Q: What surface of the target does the binder cover?

A: The target is a heavy-metal-associated domain-containing protein from Arenibacter. The binder, a nanobody, covers parts of its helices and neighbouring loops, where hydrophobic side chains lie among arginines and asparagines. All structures and outcomes here are computed, with no experimental check.

Q: The target sequence is: MRSREYGIILKLRRMKARAKLENLNCNADKQIIIRNLSRIMNVRVLEVNIETSTINFLYSTSVVFEEAQRELWRIGFPIKACSISGFEQNHPNKEIRVEMA

The starting binder is: QVQLVEYGGGSVQAGGYLRLSCVASGSTSSIHLMGWYRQAPGKERELVASINNRGNTMYADSVKGRFTISRDNAKNTVYLQMNSLKPEDTAVYYCAALLLDSDSDFYWGQGTQVTVSS

Modelled complex:
Amino acid sequence: MRSREYGIILKLRRMKARAKLENLNCNADKQIIIRNLSRIMNVRVLEVNIETSTINFLYSTSVVFEEAQRELWRIGFPIKACSISGFEQNHPNKEIRVEMA
Amino acid sequence: QVQLVEYGGGSVQAGGYLRLSCVASGSTSSIHLMGWYRQAPGKERELVASINNRGNTMYADSVKGRFTISRDNAKNTVYLQMNSLKPEDTAVYYCAALLLDSDSDFYWGQGTQVTVSS
């Protein structure tokens, strides 16, 4: 009996956040942000841009996003605005083949 | 390494005010951020307010409009002016500092008790 395929390891569909940060002014700020966010499990910092005061990072779940947000708040760089991508409103889970397969 | 000493805790009636201060000593030129945390019995320690080395401030929602953090650069001291105090503000208040080149850990003071009675 072949059961429905549950064994597809979900390739990590990472969600991407582009966030405008308060207080991001210099290279020392950038280093503090990278060092502290990189310690969070399932967060990957892609870019910290001083000129636009923005960070791009990948994260796995909304709980992990909230952890990153709390850490940014803790170290003094609160999120002012954020846009998120990495899922489709019309095609949820489009990277998962559950049809099972 | 940095040492932090808190002053100014005490007991007041609801509606009253207190001013806390935290004096930093040691390698103070590398401080990026100083702030105040508080912990009530049986609760987790929570951030109250912080101020960075350029004077930018952050506040917990529960204290906005009532508390003001400030810094005296010459004295390596931060202050927390606490107005319109409520019984819910009763806690041990800890000073905290984050250094530019440290790992992610804060340096902590010993704490000062604030008690607000009805």

How do they meet?

A: Numbering is sequential along each chain, with no antibody scheme. The binder's CDR1 loop rests on target Ile32 and Ile75 to Phe77. CDR2 reaches target Asn23, Asn25, Asp29, Trp73, Gly76 and Pro78, and CDR3 meets target Arg35, Arg39, Arg74 and Ile75. Each round mutates the binder and is compared with the running best, initially this design.

Q: Would p.His32Ala likely compromise the binder's hold on the target?

A: Yes, the predicted hold weakens. In CDR1, the binder's His32 lies against target Ile32 and Phe77 and hydrogen-bonds to the Ile75 backbone. Alanine has neither the ring nor the polar atoms for this, which probably explains why the variant cannot be placed reliably.

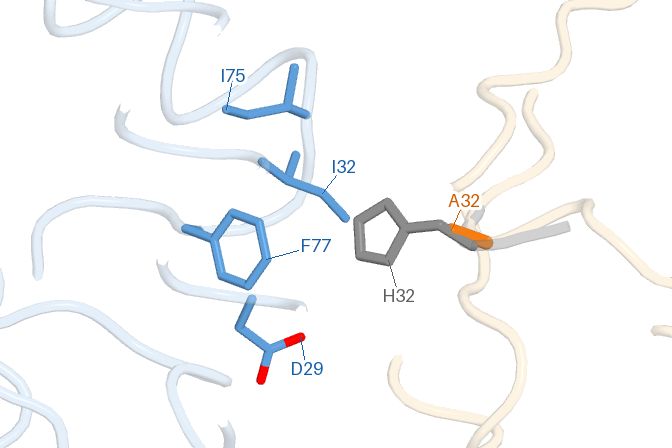
The p.His32Ala site beside target Asp29, Ile32, Ile75 and Phe77, with the old side chain gray, the new one orange and target residues blue. These views use one predicted model apiece and draw its polar contacts as dashes; the discussion ignores those that don't recur across predictions.

Q: Does the variant with p.Leu33Phe and p.Ser104Lys lose affinity?

A: Yes, predicted affinity falls, and the pose becomes uncertain. The binder's Leu33, in CDR1, fits against target Ile75 and Gly76, while its Ser104, in CDR3, hydrogen-bonds to target Arg39 and Arg74. Phenylalanine may crowd the first site, or lysine may be repelled at the second.

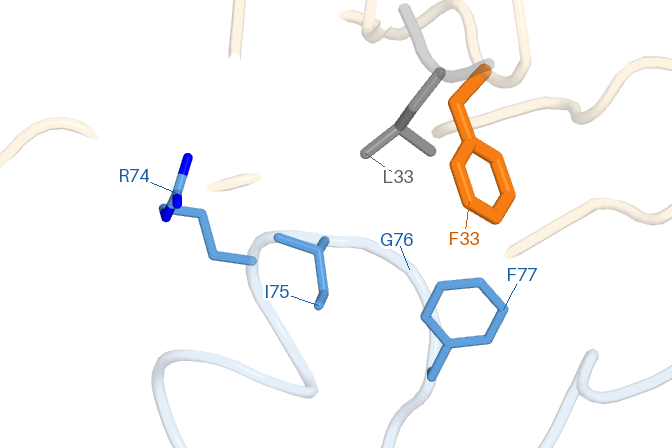
The p.Leu33Phe site with target Arg74, Ile75, Gly76 and Phe77.

Q: Do p.Leu100Ala and p.Asp103Gly leave affinity intact?

A: Predicted affinity actually increases, and this becomes the running best. Both sit in CDR3. The binder's residue 100 keeps its hydrogen bond to target Arg35, made through a backbone that leucine and alanine share. Residue 103 has no lasting contact before or after, so the contacts leave the gain unexplained.

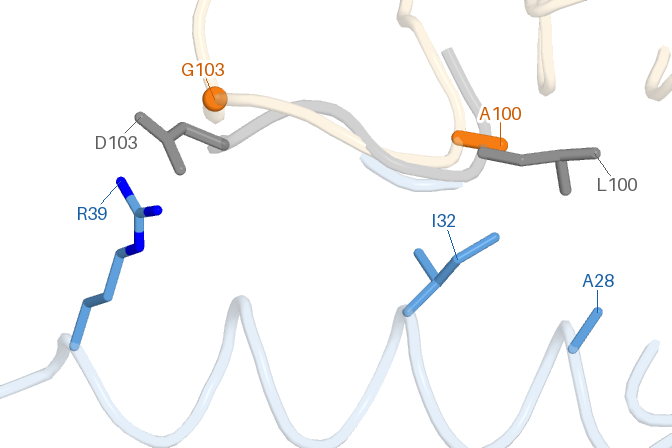
The p.Leu100Ala and p.Asp103Gly sites with target Ala28, Ile32 and Arg39.

Q: Would p.Asn56His with p.Tyr59Asp hurt the binder's grip?

A: Yes, modelled binding weakens greatly, leaving no dependable pose. In CDR2, the binder's Asn56 rests against target Asn23, and its Tyr59 grazes target Trp73. Histidine may fit poorly, or trading an aromatic ring for a charge may unsettle the binder itself.

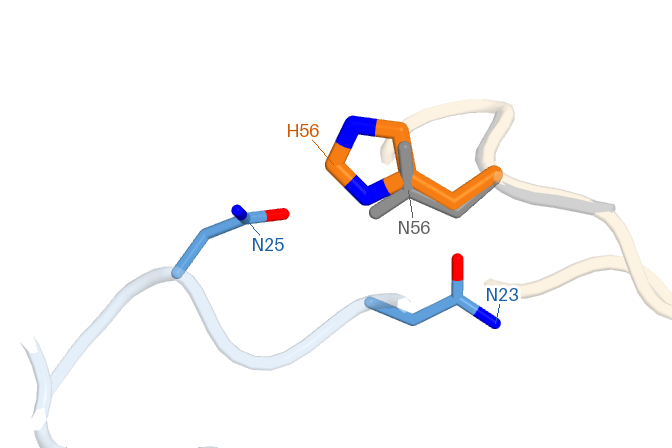
The p.Asn56His variant laid onto the earlier pose, with target Asn23 and Asn25.

Q: Are p.Leu33Trp and p.Tyr59Leu likely to compromise the hold?

A: Yes, the predicted loss is large, and the binder's position is unresolved. Its Tyr59 only skims target Trp73, but its Leu33 sits against target Ile75 and Gly76. As with phenylalanine, a ring at 33 may be too bulky, though neither substitution is tested alone.

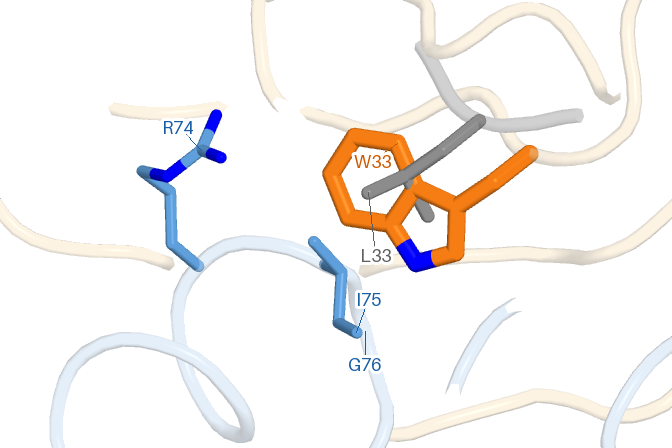
The p.Leu33Trp site with target Arg74, Ile75 and Gly76.

Q: Does the p.Leu98Phe variant lose affinity?

A: Yes, computed affinity drops steeply, and no trustworthy pose emerges. The binder's Leu98, in CDR3, makes a hydrophobic contact with target Ile75. Phenylalanine is also hydrophobic, so its larger, flatter shape is the likely problem.

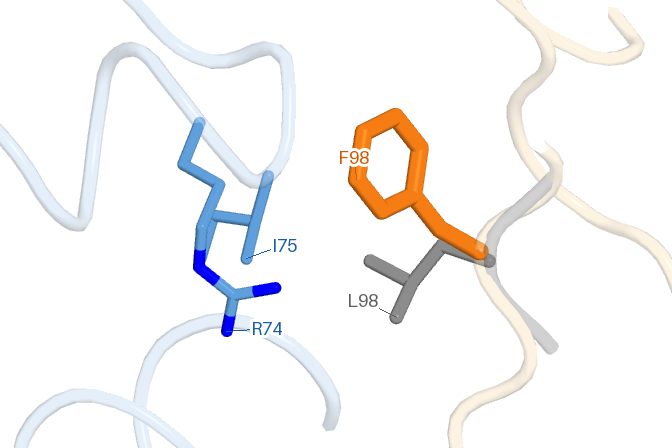
The p.Leu98Phe variant laid onto the earlier pose, with target Arg74 and Ile75.

Q: Is affinity intact after p.His32Asp and p.Met58Tyr?

A: No, it is predicted to fall sharply, with the pose in doubt. Aspartate replaces the binder's His32 ring with a charge beside hydrophobic target Ile32 and Phe77. In CDR2, tyrosine may be too rigid to follow the flexible Met58 across target Trp73, Gly76 and Pro78. Either could be responsible.

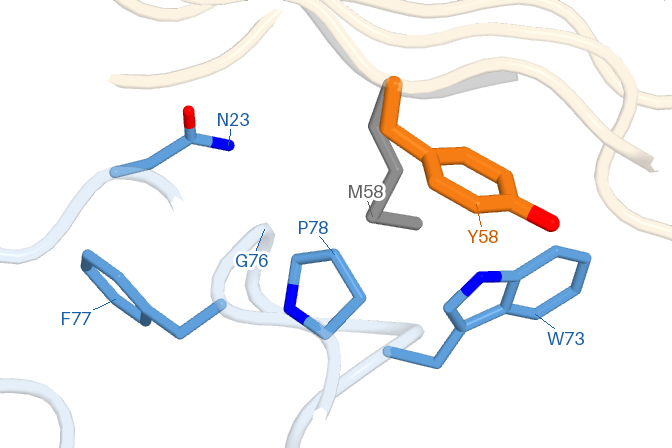
The p.Met58Tyr variant laid onto the earlier pose, with target Asn23, Trp73, Gly76, Phe77 and Pro78.

Q: Would p.Gly103Arg hurt the grip?

A: Yes, it is expected to weaken binding. The binder's Gly103 has no stable contact, whereas arginine brushes target Arg39. Like charges may repel, or CDR3 may miss glycine's flexibility.

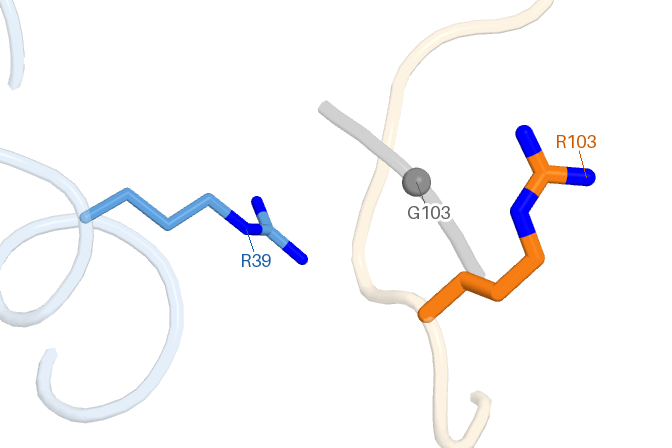
The p.Gly103Arg site with target Arg39.

Q: Would p.Arg54Lys, p.Asn56Asp and p.Tyr59Ser together compromise the hold?

A: Yes, severely in the prediction, which finds no reliable placement. The binder's Arg54, in CDR2, hydrogen-bonds to the backbone of target Asn23, lies against Asn25 and forms a salt bridge with Asp29. Lysine keeps the charge but not arginine's broad bonding group. The binder also gains a charge beside target Asn23 and loses the ring near target Trp73, so the cause is unclear.

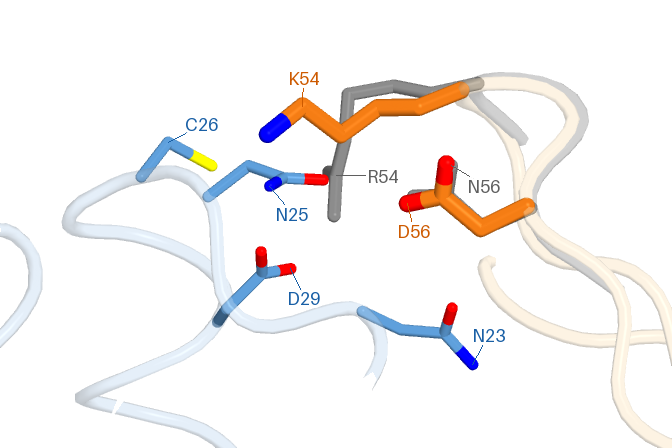
The variant with p.Arg54Lys and p.Asn56Asp laid onto the earlier pose, with target Asn23, Asn25, Cys26 and Asp29.

Q: Does the variant with p.Thr57Tyr and p.Ala100Asp lose affinity?

A: Yes, much of its predicted affinity goes, along with any clear pose. The binder's Thr57, in CDR2, has no regular target contact, and its Ala100 bonds to target Arg35 through the backbone. Aspartate might be unwelcome near hydrophobic target Ile32, but the bulky tyrosine could also contribute.

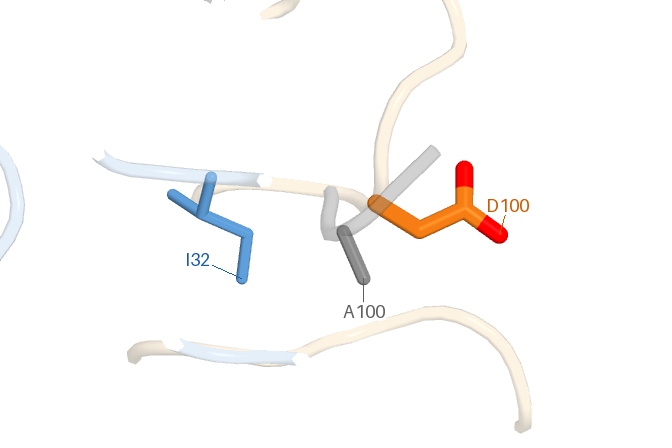
The p.Ala100Asp variant laid onto the earlier pose, with target Ile32.

Q: Do p.Asn56Glu and p.Ser104Arg leave affinity intact?

A: No, modelled affinity plunges, and the docking is uncertain. Glutamate adds length and charge where the binder's Asn56 meets target Asn23. Arginine replaces the small Ser104, which bonds to target Arg39 and Arg74. Like lysine earlier, it may suffer crowding and repulsion there, though both come with another mutation.

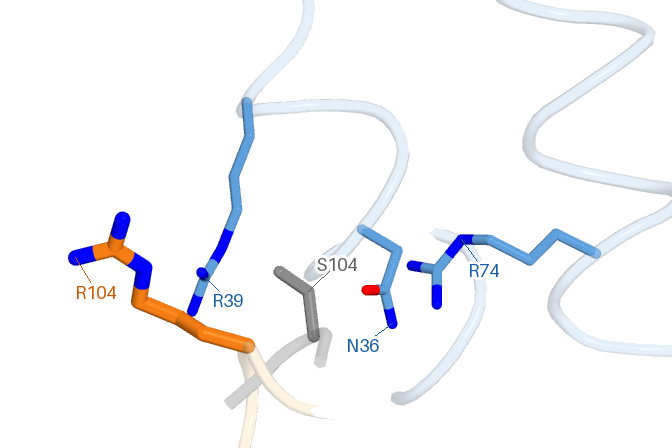
The p.Ser104Arg variant laid onto the earlier pose, with target Asn36, Arg39 and Arg74.

Q: Would p.Asn52Thr hurt the binder's grip?

A: No, the predicted grip improves greatly, making this the running best. In CDR2, the binder's Asn52 grazes target Asn23, whereas threonine grazes target Gly76. Such faint contacts hardly explain the gain; the branched side chain may steady the loop.

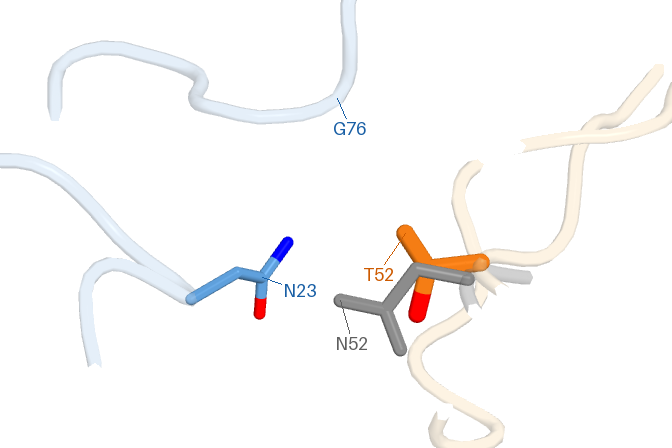
The p.Asn52Thr site with target Asn23 and Gly76.

Q: Would p.Ser50Trp, p.Thr57His and p.Met58Ala likely compromise the hold?

A: Yes, the computed hold loosens. In CDR2, the binder's Ser50 has no lasting contact, but tryptophan hydrogen-bonds to the backbone of target Trp73 and covers Gly76 and Pro78, as Met58 did. Ala58 only skims target Trp73, and residue 57 stays out of contact. In CDR3, the binder's Asp105 gains a salt bridge to target Arg39, but its Ser104 loses hydrogen bonds to target Asn36, Arg39 and Arg74, which may outweigh the gains.

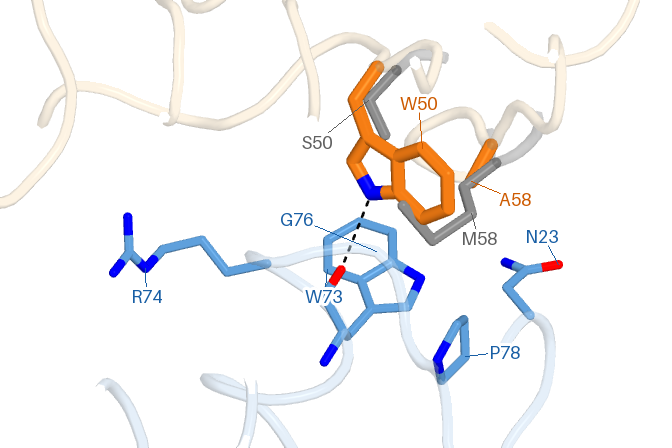
The p.Ser50Trp and p.Met58Ala sites with target Asn23, Trp73, Arg74, Gly76 and Pro78.

Q: Does the variant with p.Ser50Trp, p.Met58Ala and p.Phe106Asn lose affinity?

A: No, it gains predicted affinity and becomes the running best. The binder's Trp50 again bonds to target Trp73 and covers Gly76 and Pro78, probably using room that Ala58 frees. In CDR3, Phe106 leaned on target Arg74, and asparagine hydrogen-bonds to it instead. The binder's Asp105 again pairs with target Arg39, and Ser104 keeps its bonds, though Arg54 loses its bond to the target Asn23 backbone.

This variant differs from the previous round's at both 57 and 106, so asparagine alone cannot take the credit.

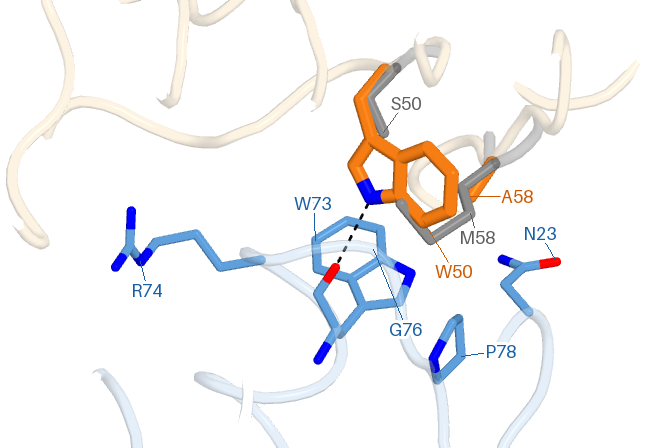
The p.Ser50Trp and p.Met58Ala sites in this variant, with target Asn23, Trp73, Arg74, Gly76 and Pro78.

Q: Does p.Tyr59Phe leave affinity intact?

A: Yes, predicted affinity is about the same, and the running best keeps tyrosine. Either ring at the binder's position 59 only brushes target Trp73, so the hydroxyl appears dispensable.

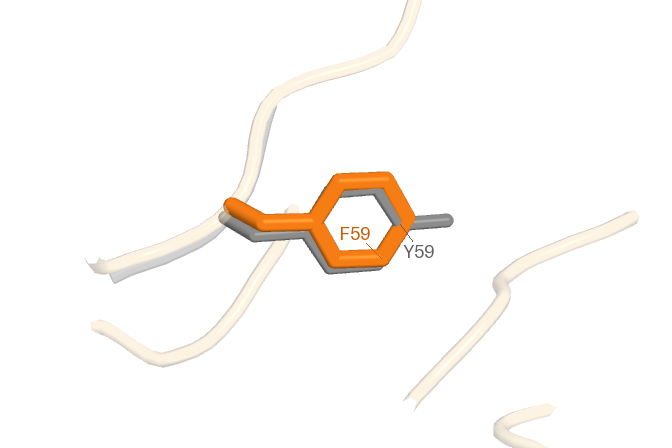
The p.Tyr59Phe site, with no target residue close enough to be drawn.

Q: Would p.Leu98Pro with p.Asp101Gly hurt the grip?

A: Yes, modelled binding is far weaker. The binder's Leu98 rests on target Ile75, while proline only grazes Ile75 and Arg74. Asp101 skims target Arg35, whereas glycine makes a backbone hydrogen bond to target Arg39.

The binder's Trp50 and Ala58 settle against target Trp73, and its Asp105 backbone bonds to target Arg74. However, its Ala100 and Gly103 lose backbone bonds to target Arg35, and its Ser104 lets go of target Asn36. Rigid proline and flexible glycine may together reshape CDR3.

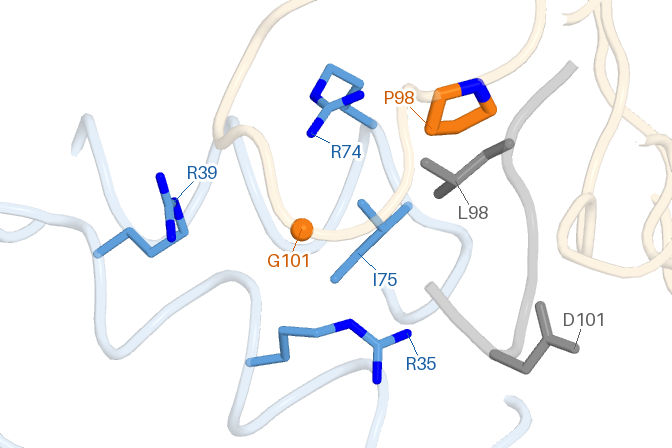
The p.Leu98Pro and p.Asp101Gly sites with target Arg35, Arg39, Arg74 and Ile75.

Q: Are p.Ala58Ile, p.Asp101Asn and p.Ser102Ala likely to compromise the hold?

A: Yes, the predicted hold suffers badly, and no credible pose remains. The binder's Ala58 only lightly meets target Trp73, as do its Asp101 and Ser102 with target Arg35. Isoleucine may crowd the binder's own Trp50, or losing a negative charge near the target's arginines may matter.

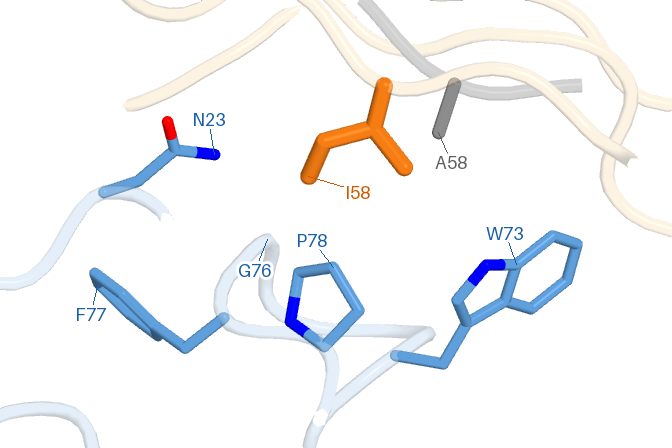
The p.Ala58Ile site with target Asn23, Trp73, Gly76, Phe77 and Pro78.

Q: Does the variant with p.Asn56Pro and p.Asp105Gly lose affinity?

A: Yes, computed affinity declines. The binder's Asn56 both touches and hydrogen-bonds to target Asn23, and proline keeps only the touch. Glycine at 105 gives up the salt bridge to target Arg39. The binder's Trp50 and Ala58 press closer to target Trp73, apparently without making up for these polar losses.

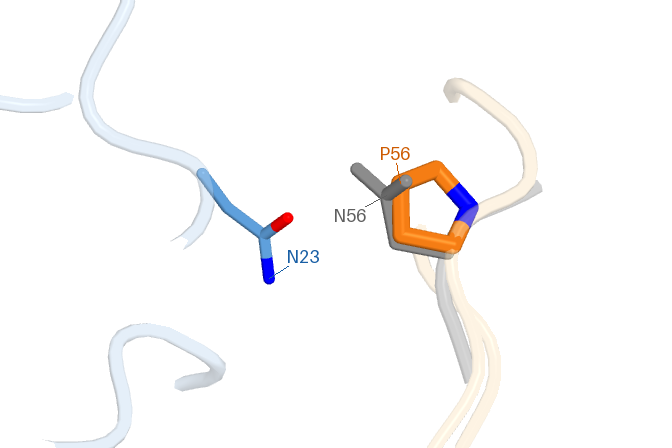
The p.Asn56Pro site with target Asn23.

Q: Do p.Arg54Gln, p.Tyr59Arg and p.Ser102Thr leave affinity intact?

A: No, predicted affinity drops. The binder's Arg54 by now only skims target Asn25 and Cys26, and glutamine makes no sustained contact. Residues 59 and 102 keep their faint contacts with target Trp73 and Arg35, respectively. The binder's Asn106 also loses its hydrogen bond to target Arg74, which may contribute but cannot be traced to one mutation.

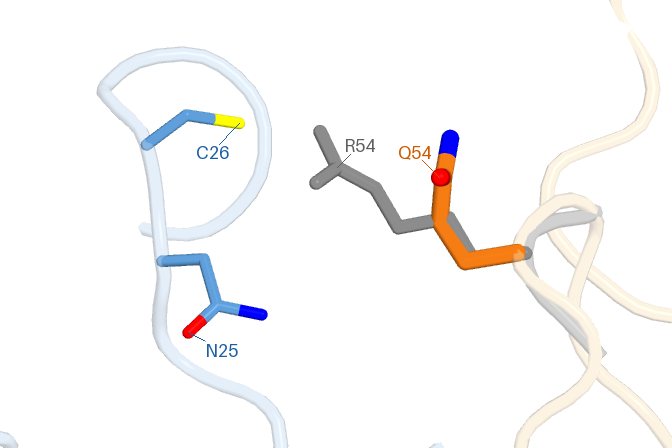
The p.Arg54Gln site with target Asn25 and Cys26.

Q: Which design is best overall?

A: The one carrying p.Ser50Trp, p.Asn52Thr, p.Met58Ala, p.Leu100Ala, p.Asp103Gly and p.Phe106Asn. It is predicted to bind far better than the start, with a confidently modelled interface.

Its sequence is: QVQLVEYGGGSVQAGGYLRLSCVASGSTSSIHLMGWYRQAPGKERELVAWITNRGNTAYADSVKGRFTISRDNAKNTVYLQMNSLKPEDTAVYYCAALLADSGSDNYWGQGTQVTVSS

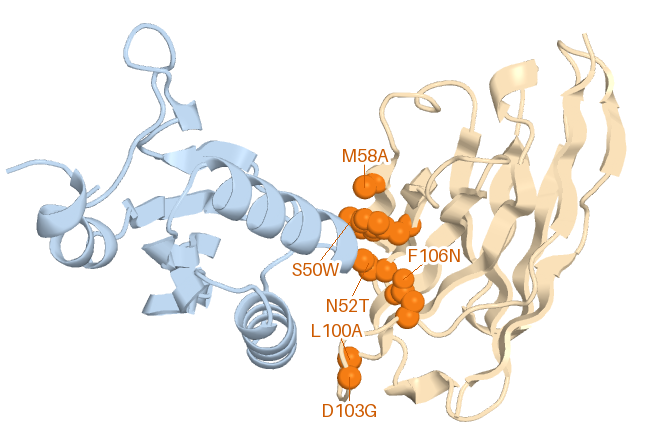
The whole final complex, with the target pale blue, the binder pale orange and side chains that differ from the start as orange spheres.

Q: What does this target want from a binder?

A: The predictions favor a close fit over the target's hydrophobic patch. The binder's His32 lies on target Ile32 and Phe77 while bonding to the Ile75 backbone, its leucines at 33 and 98 meet Ile75, and its framework Leu47 meets Trp73. Tryptophan at binder position 50, paired with alanine at 58, covers target Gly76 and Pro78. Elsewhere in CDR2 they favor threonine at 52, asparagine at 56 facing target Asn23, and an aromatic ring at 59.

Toward the target's arginines, they favor a CDR3 of small, polar or acidic residues. The backbones of binder Leu99, Ala100 and Gly103 bond to target Arg35. Binder Ser104 bonds to target Asn36, Arg39 and Arg74, Asp105 pairs with Arg39, and Asn106 bonds to Arg74.

They argue against alanine at binder position 32, phenylalanine at 98 and arginine at 103, each tested alone. Less certainly, because other mutations come along, they disfavor aromatic rings at 33, positive charge at 104, replacing Asn56 and changes that break CDR3's hydrogen bonds.